# Substitutions in a minibinder against a DUF4830 protein

The target was a DUF4830 domain-containing protein from Bacillaceae.

Target sequence: MRRLIIGWSLVLILLGSCSSPEISEEHLRYLNDNGWTVSRVLEKEPFSLPDNEELLNELREQGLNPDELVKQETLYIQVVLLKERCEGKLKGVIYSNQDNDIVGAQIVIEAVSPGVSKLVDTTTYMSRCKVLIKRD

Starting minibinder: NNDSDKLKKFKVFFAYKVEDDSGNSVIKQGMMVVELYKEDYEIIRALVLKELKKKYKKVSIIYPYIKKIKN

Here is the predicted structure of the unmutated complex.
Amino acid sequence: MRRLIIGWSLVLILLGSCSSPEISEEHLRYLNDNGWTVSRVLEKEPFSLPDNEELLNELREQGLNPDELVKQETLYIQVVLLKERCEGKLKGVIYSNQDNDIVGAQIVIEAVSPGVSKLVDTTTYMSRCKVLIKRD
Amino acid sequence: NNDSDKLKKFKVFFAYKVEDDSGNSVIKQGMMVVELYKEDYEIIRALVLKELKKKYKKVSIIYPYIKKIKN
Repeated sequence: MRRLIIGWSLVLILLGSCSSPEISEEHLRYLNDNGWTVSRVLEKEPFSLPDNEELLNELREQGLNPDELVKQETLYIQVVLLKERCEGKLKGVIYSNQDNDIVGAQIVIEAVSPGVSKLVDTTTYMSRCKVLIKRD
Repeated sequence: NNDSDKLKKFKVFFAYKVEDDSGNSVIKQGMMVVELYKEDYEIIRALVLKELKKKYKKVSIIYPYIKKIKN
């Protein structure tokens, strides 16, 4: 009886080592407040801002502010899989700084015609998504 | 129709993760132009990865995203 209890405790410790990246309460609340539901947390890594002007202009078109991003001590990208869909999987991308403050956010659609755009609320995104897909 | 038989240009923007020999990693962004008969996510992903592997030993794609270059 006691040996079986000890064995169960050891198994529980080993199972606890299977972990995935976590999302902070602040970042989760930000997504939820915009109508987005996190299905799974995928990545969280340091982010190196590009120095190529064409890439920086693309980031500006996607609703980011590279002039503000370059001022941060460190940048991170967090990628999550969203529960909501528009003909394909949607991912949320959160840019954060050394203080875990959100300094930008995007929606990524992974479909036959993938794309990236500034994060907006779910209702607004779905109206755009249907129009974009119909044109392609 | 002849338009369906022509190569089209796609400007691909992508995010990728690079790992160094010490296990530290960073996400970066890049771009390239590809020519394909149709927009094909898996082919584009493979082309981007092939190009990145010319420069980096340990690299993976986080996501590609595309702007179609029209006529």

All structures here were computed, so every effect on binding is a prediction rather than a measurement.

## 1. Isoleucine 27 to tyrosine

Changing binder isoleucine 27 to tyrosine gave far looser predicted binding than the parent, here the starting design. Ile27, on strand 2, lay against target Glu45 and Ile77 and made backbone hydrogen bonds with Pro46 and Ser48. Tyrosine kept all this, reached target Phe47 and hydrogen-bonded to Glu43. However, binder Gln29 and Glu39 lost their hydrogen bonds to target Tyr95 and Ser113, suggesting that this parent accommodated the ring at a cost elsewhere.

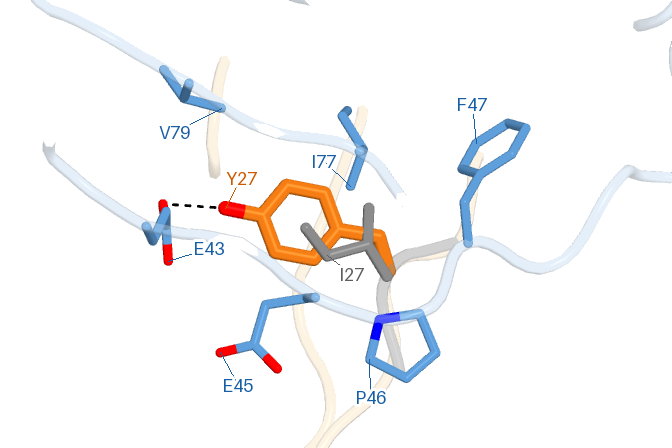
Isoleucine 27 (gray) to tyrosine (orange), with target residues including Glu43, Glu45, Phe47 and Ile77 in blue. Dashes in these pictures mark polar contacts in a single prediction; some don't hold up in repeat predictions, and the text doesn't count them.

## 2. Tyrosine 65 to arginine

If tyrosine 65 were changed to arginine, the prediction ran, binding would be compromised. On strand 3, Tyr65 had covered target Gly115 and Val116. Arginine formed salt bridges with target Glu58 and Glu61, but binder Tyr41 and Tyr63 slipped off target Pro114 and Val93. The added charge pairs apparently could not make up for the aromatic packing.

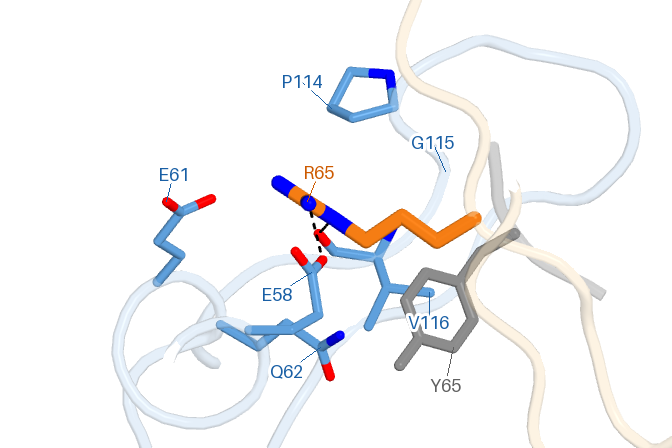
Tyrosine 65 to arginine, beside target Glu58, Glu61, Gly115 and Val116.

## 3. Phenylalanine 13 to tyrosine and isoleucine 27 to tyrosine

Applied together, phenylalanine 13 to tyrosine and isoleucine 27 to tyrosine were predicted to be highly detrimental. Tyr13, on strand 1, stayed against target Leu55 and Glu58 and added a hydrogen bond to Glu54. Tyr27 again bonded to target Glu43 and also reached Val79. Meanwhile, target Pro114 lost contact with binder Tyr41 and Ile66. Since Tyr27 alone had fared similarly, it was the likelier cause.

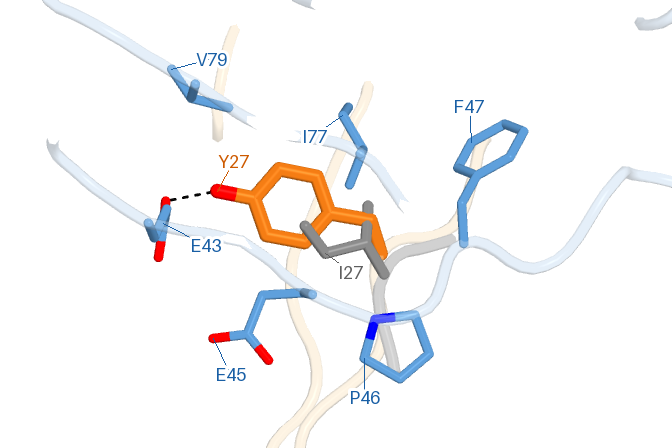
Isoleucine 27 to tyrosine in the double variant, with target Glu43, Phe47, Ile77 and Val79.

## 4. Glycine 30 to arginine

The takeaway for glycine 30 to arginine was that predicted binding held steady. Either residue at this strand 2 position only grazed target Leu55, so the long, charged side chain seemed to find no partner. The parent kept its glycine.

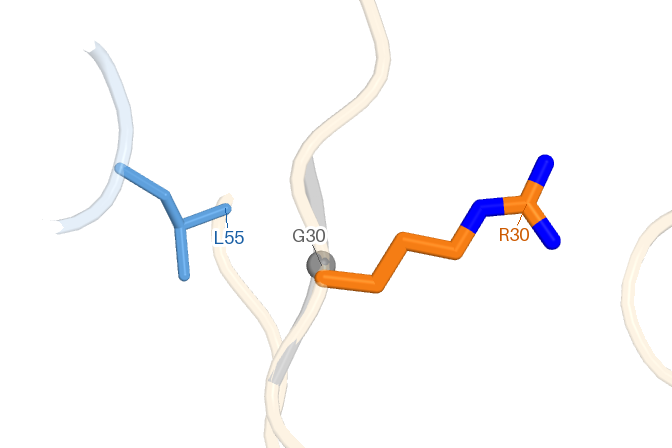
Glycine 30 to arginine, near target Leu55.

## 5. Lysine 17 to glutamate

With lysine 17 changed to glutamate, modelled binding appeared greatly diminished. Lys17, on strand 1, had formed salt bridges with target Glu43 and Glu45. Glutamate removed both and put a negative charge beside Glu45, making repulsion from this acidic patch a plausible explanation.

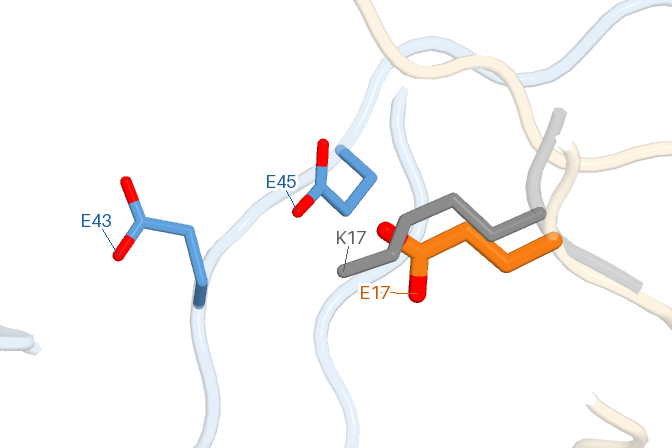
Lysine 17 to glutamate, opposite target Glu43 and Glu45.

## 6. Alanine 15 to leucine

Alanine 15 to leucine was flagged as giving tighter predicted binding than the parent. Ala15, on strand 1, had made no consistent contact, whereas leucine reached target Phe47. Binder Val26 and Gln29 left that ring, and Gln29 settled against target Leu55, hydrogen-bonding to its backbone. Covering an aromatic side chain with a hydrophobic one probably supplied the gain. This variant became the parent.

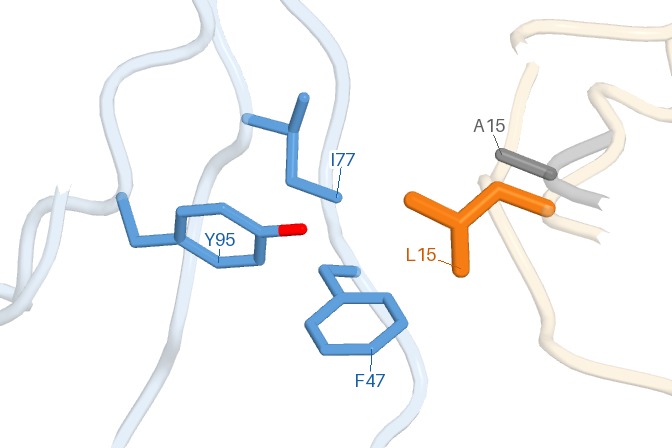
Alanine 15 to leucine, with target Phe47, Ile77 and Tyr95.

## 7. Valine 26 to phenylalanine

If valine 26 were changed to phenylalanine, binding was expected to stay much the same. Val26, on strand 2, had rested on target Pro46 and Ser48, while phenylalanine only brushed them and Glu45. That packing apparently contributed little, and the substitution was not kept.

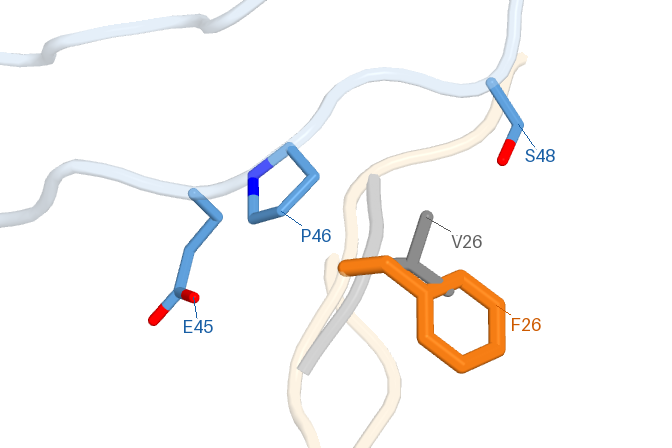
Valine 26 to phenylalanine, alongside target Glu45, Pro46 and Ser48.

## 8. Isoleucine 27 to phenylalanine and lysine 67 to glutamate

Applied to this parent, isoleucine 27 to phenylalanine with lysine 67 to glutamate was predicted to harm binding. Phe27 preserved the backbone pairing and extended its packing to target Glu43 and Val79. On strand 3, Glu67 replaced salt bridges to target Glu58 and Glu61 with a like charge near Glu58. The charge reversal was the more obvious suspect, although neither substitution was tested alone.

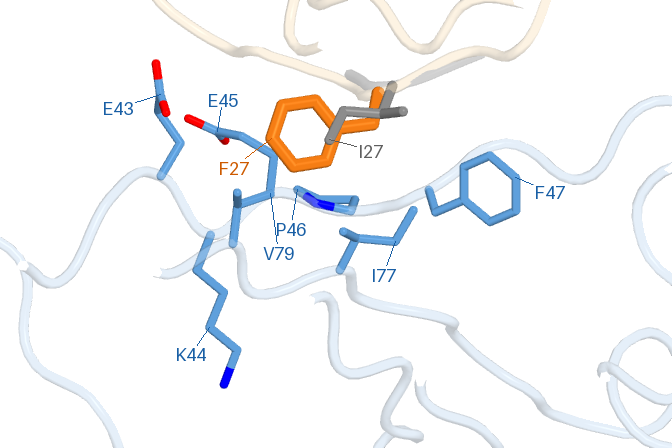
Isoleucine 27 to phenylalanine, among target Glu43, Glu45, Phe47, Ile77 and Val79.

## 9. Leucine 15 to methionine and methionine 31 to tryptophan

For leucine 15 to methionine with methionine 31 to tryptophan, the upshot was that computed binding deteriorated. Met15 still touched target Phe47, and Trp31, on strand 2, pressed against target Glu54 and Leu55, which Met31 had only skimmed. Binder Gln29, Glu39 and Tyr63 each lost a hydrogen bond to the target. Either methionine's flexibility or tryptophan's bulk could have been responsible.

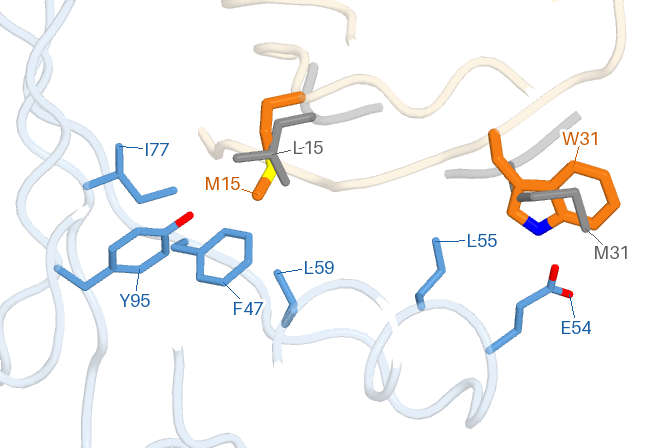
Leucine 15 to methionine and methionine 31 to tryptophan, with target Phe47, Glu54, Leu55 and Ile77.

## 10. Lysine 67 to arginine

With lysine 67 changed to arginine, predicted binding appeared unaffected. Arginine kept the packing and salt bridge with target Glu58 but gave up the bridge to Glu61. A positive charge near Glu58 therefore seemed sufficient, and the parent retained lysine.

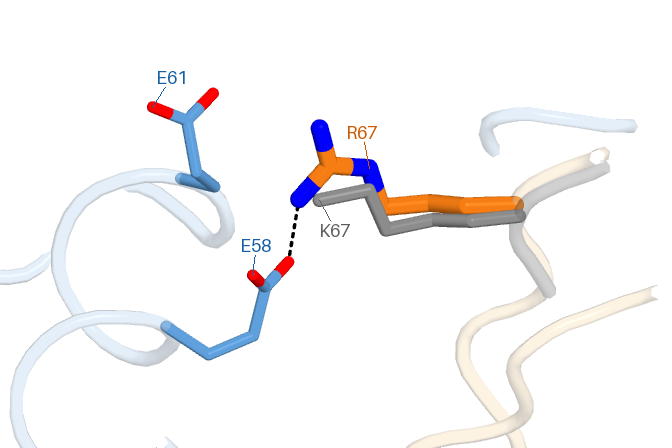
Lysine 67 to arginine, facing target Glu58 and Glu61.

## 11. Isoleucine 62 to valine

Isoleucine 62 to valine came out looser than the parent in the prediction. Both versions of this strand 3 residue made only glancing contact near target Val79 and Glu110, so the local contacts did not explain the result. Farther away, binder Leu15 came off target Phe47 and binder Glu39 lost its bond to Ser113, hinting at a shift in how the binder sat.

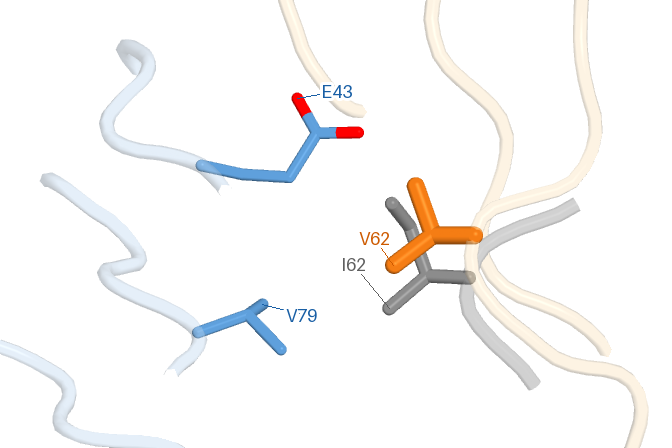
Isoleucine 62 to valine, near target Glu43 and Val79.

## 12. Lysine 17 to glutamate and lysine 67 to serine

If lysine 17 to glutamate were combined with lysine 67 to serine, binding was predicted to be severely compromised. In the parent, Lys17 paired with target Glu43, and Lys67 with target Glu58 and Glu61. The variant could not be placed reliably on the target, leaving its contacts unknown. Glu17 had already been very damaging alone, so the part played by serine remained unclear.

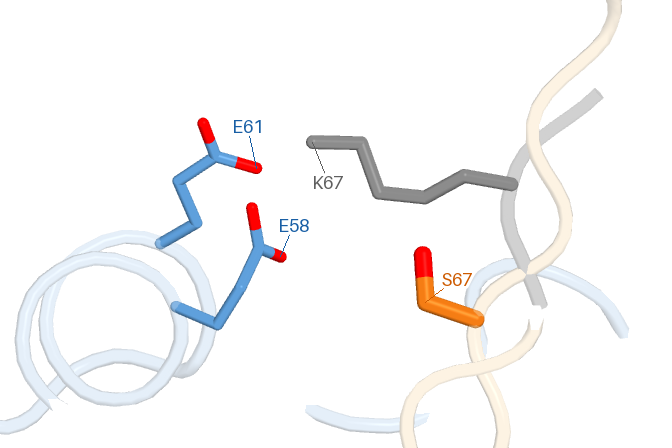
Lysine 67 to serine, with the variant overlaid on the parent's pose beside target Glu58 and Glu61.

## 13. Phenylalanine 13 to tyrosine

Applied by itself, phenylalanine 13 to tyrosine was predicted to be neutral. The ring stayed on Leu55 and Glu58 of the target helix, and gained packing and a hydrogen bond with Glu54. Such a bond may add little when it merely replaces bonds to water. The parent was unchanged.

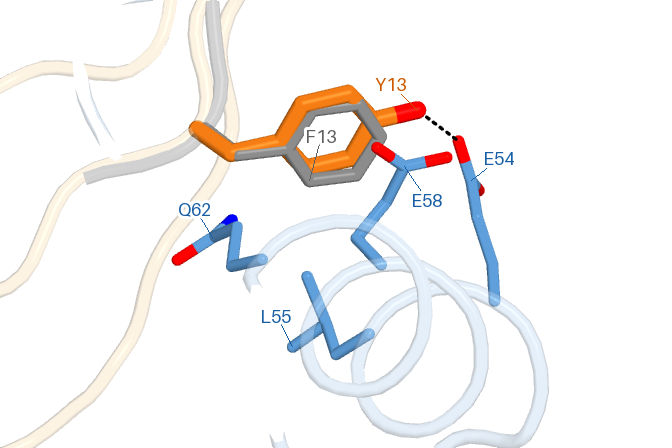
Phenylalanine 13 to tyrosine, with target Glu54, Leu55, Glu58 and Gln62.

## 14. Lysine 28 to arginine and glutamate 42 to methionine

The verdict on lysine 28 to arginine with glutamate 42 to methionine was that modelled binding stayed level. Position 28, on strand 2, scarcely reached target Phe47 and Ser48 with either side chain. On helix 1, Glu42 had grazed target Ala111, and methionine found no lasting contact. Both sites looked peripheral, and neither substitution was carried forward.

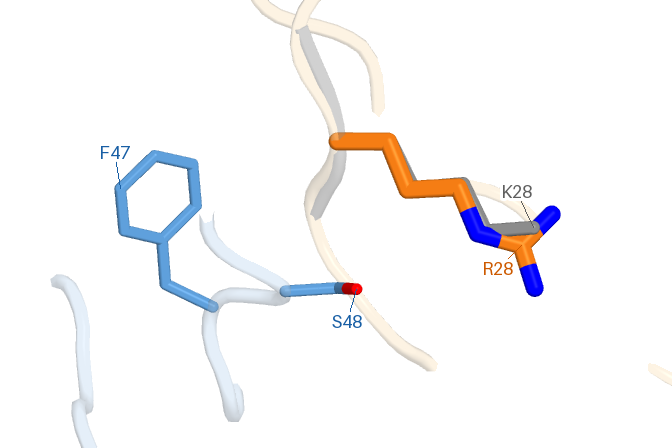
Lysine 28 to arginine, near target Phe47 and Ser48.

## 15. Glutamate 39 to isoleucine

With glutamate 39 changed to isoleucine, computed binding appeared diminished. Glu39, in a binder loop, had hydrogen-bonded to target Ser113, which an isoleucine side chain cannot do. Binder Leu15 also lost its packing against target Phe47, so the polar contact may have helped to seat the wider interface.

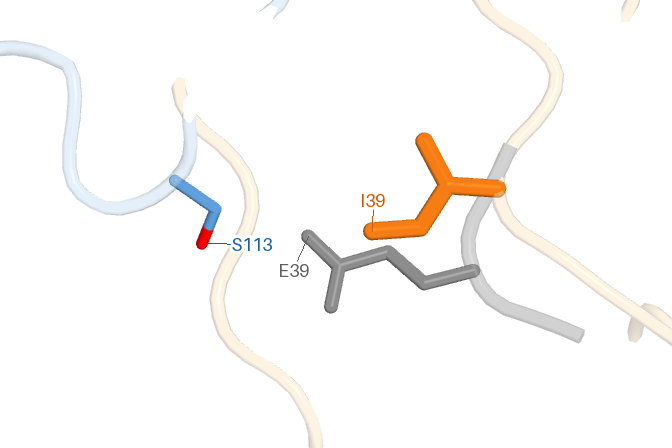
Glutamate 39 to isoleucine, beside target Ser113.

## 16. Phenylalanine 13 to tyrosine and isoleucine 27 to tyrosine

Phenylalanine 13 to tyrosine with isoleucine 27 to tyrosine, now made in the Leu15 parent, registered as tighter in predicted binding. Tyr13 hydrogen-bonded to target Glu54. Tyr27 kept the backbone pairing and lay across target Glu45, Phe47, Ile77 and Val79, this time without bonding to Glu43. Binder Leu15 gained contact with target Ile77, although binder Lys17 lost its salt bridge to Glu43. Both substitutions passed into the new parent.

The same pair had been highly detrimental in variant 3, which differed only in having Ala15. Because Tyr13 alone was neutral, the gain seemed to require Tyr27, with or without help from Tyr13. Leu15 plausibly completed a hydrophobic cluster around target Phe47 and Ile77 in which the larger ring could settle.

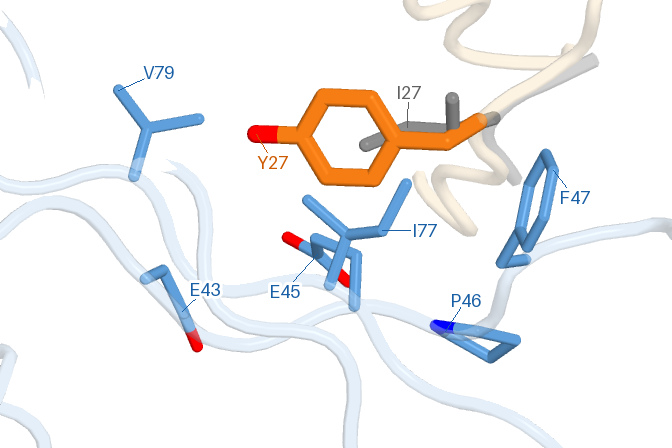
Isoleucine 27 to tyrosine, with target Glu45, Phe47, Ile77 and Val79.

## 17. Tyrosine 63 to threonine

If tyrosine 63 were changed to threonine, binding was expected to suffer badly. From strand 3, Tyr63 had hydrogen-bonded to target Gln62 and Gln106 while lying against Val108 and Val116. Threonine retained only the Val108 contact, presumably being too short to cover both valines or carry its hydroxyl to the glutamines. Tyrosine stayed.

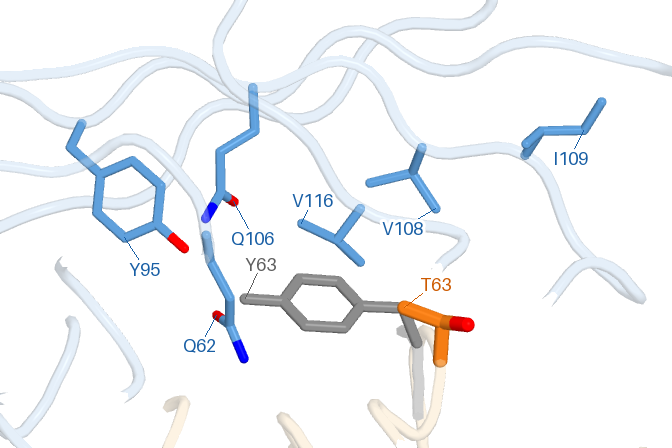
Tyrosine 63 to threonine, among target Gln62, Gln106, Val108 and Val116.

## The final design and what the target favored

The best design was variant 16, carrying phenylalanine 13 to tyrosine, alanine 15 to leucine and isoleucine 27 to tyrosine. It was predicted to bind far better than the starting design, and its interface was modelled with confidence.

Final sequence: NNDSDKLKKFKVYFLYKVEDDSGNSVYKQGMMVVELYKEDYEIIRALVLKELKKKYKKVSIIYPYIKKIKN

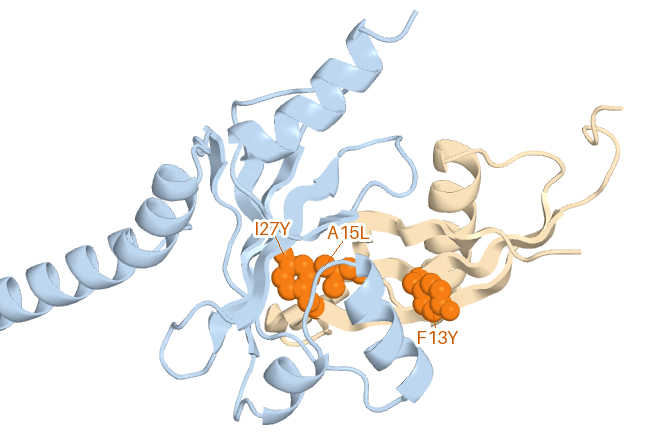
The whole final complex, with the target pale blue, the binder pale orange and the side chains that differ from the start as orange spheres.

The predictions favored a binder that paired its strand 2 backbone with target Pro46 and Ser48 and covered two hydrophobic patches. The patch formed by target Phe47, Ile77 and Val79 was best served by leucine at binder position 15 together with tyrosine at 27. The other, at target Val108 and Val116, suited tyrosine at 63, whose hydroxyl also reached the nearby glutamines, with tyrosine preferred over arginine at 65. Against the target helix, either phenylalanine or tyrosine served at binder position 13.

Around that core, the predictions favored lysine at binder position 17 near target Glu43 and Glu45, lysine or arginine at 67 opposite target Glu58, and a hydrogen-bonding glutamate at 39 for target Ser113. Isoleucine was preferred to valine at binder position 62, for unclear reasons, while the substitutions tried at 26, 28, 30 and 42 made little difference.

They argued against placing acidic side chains beside the target's glutamates, shortening binder Tyr63, or introducing Tyr27 while position 15 was still alanine. Extra salt bridges and hydrogen bonds did not by themselves improve predicted binding, and the worth of a large side chain could depend on the binder residues packed around it.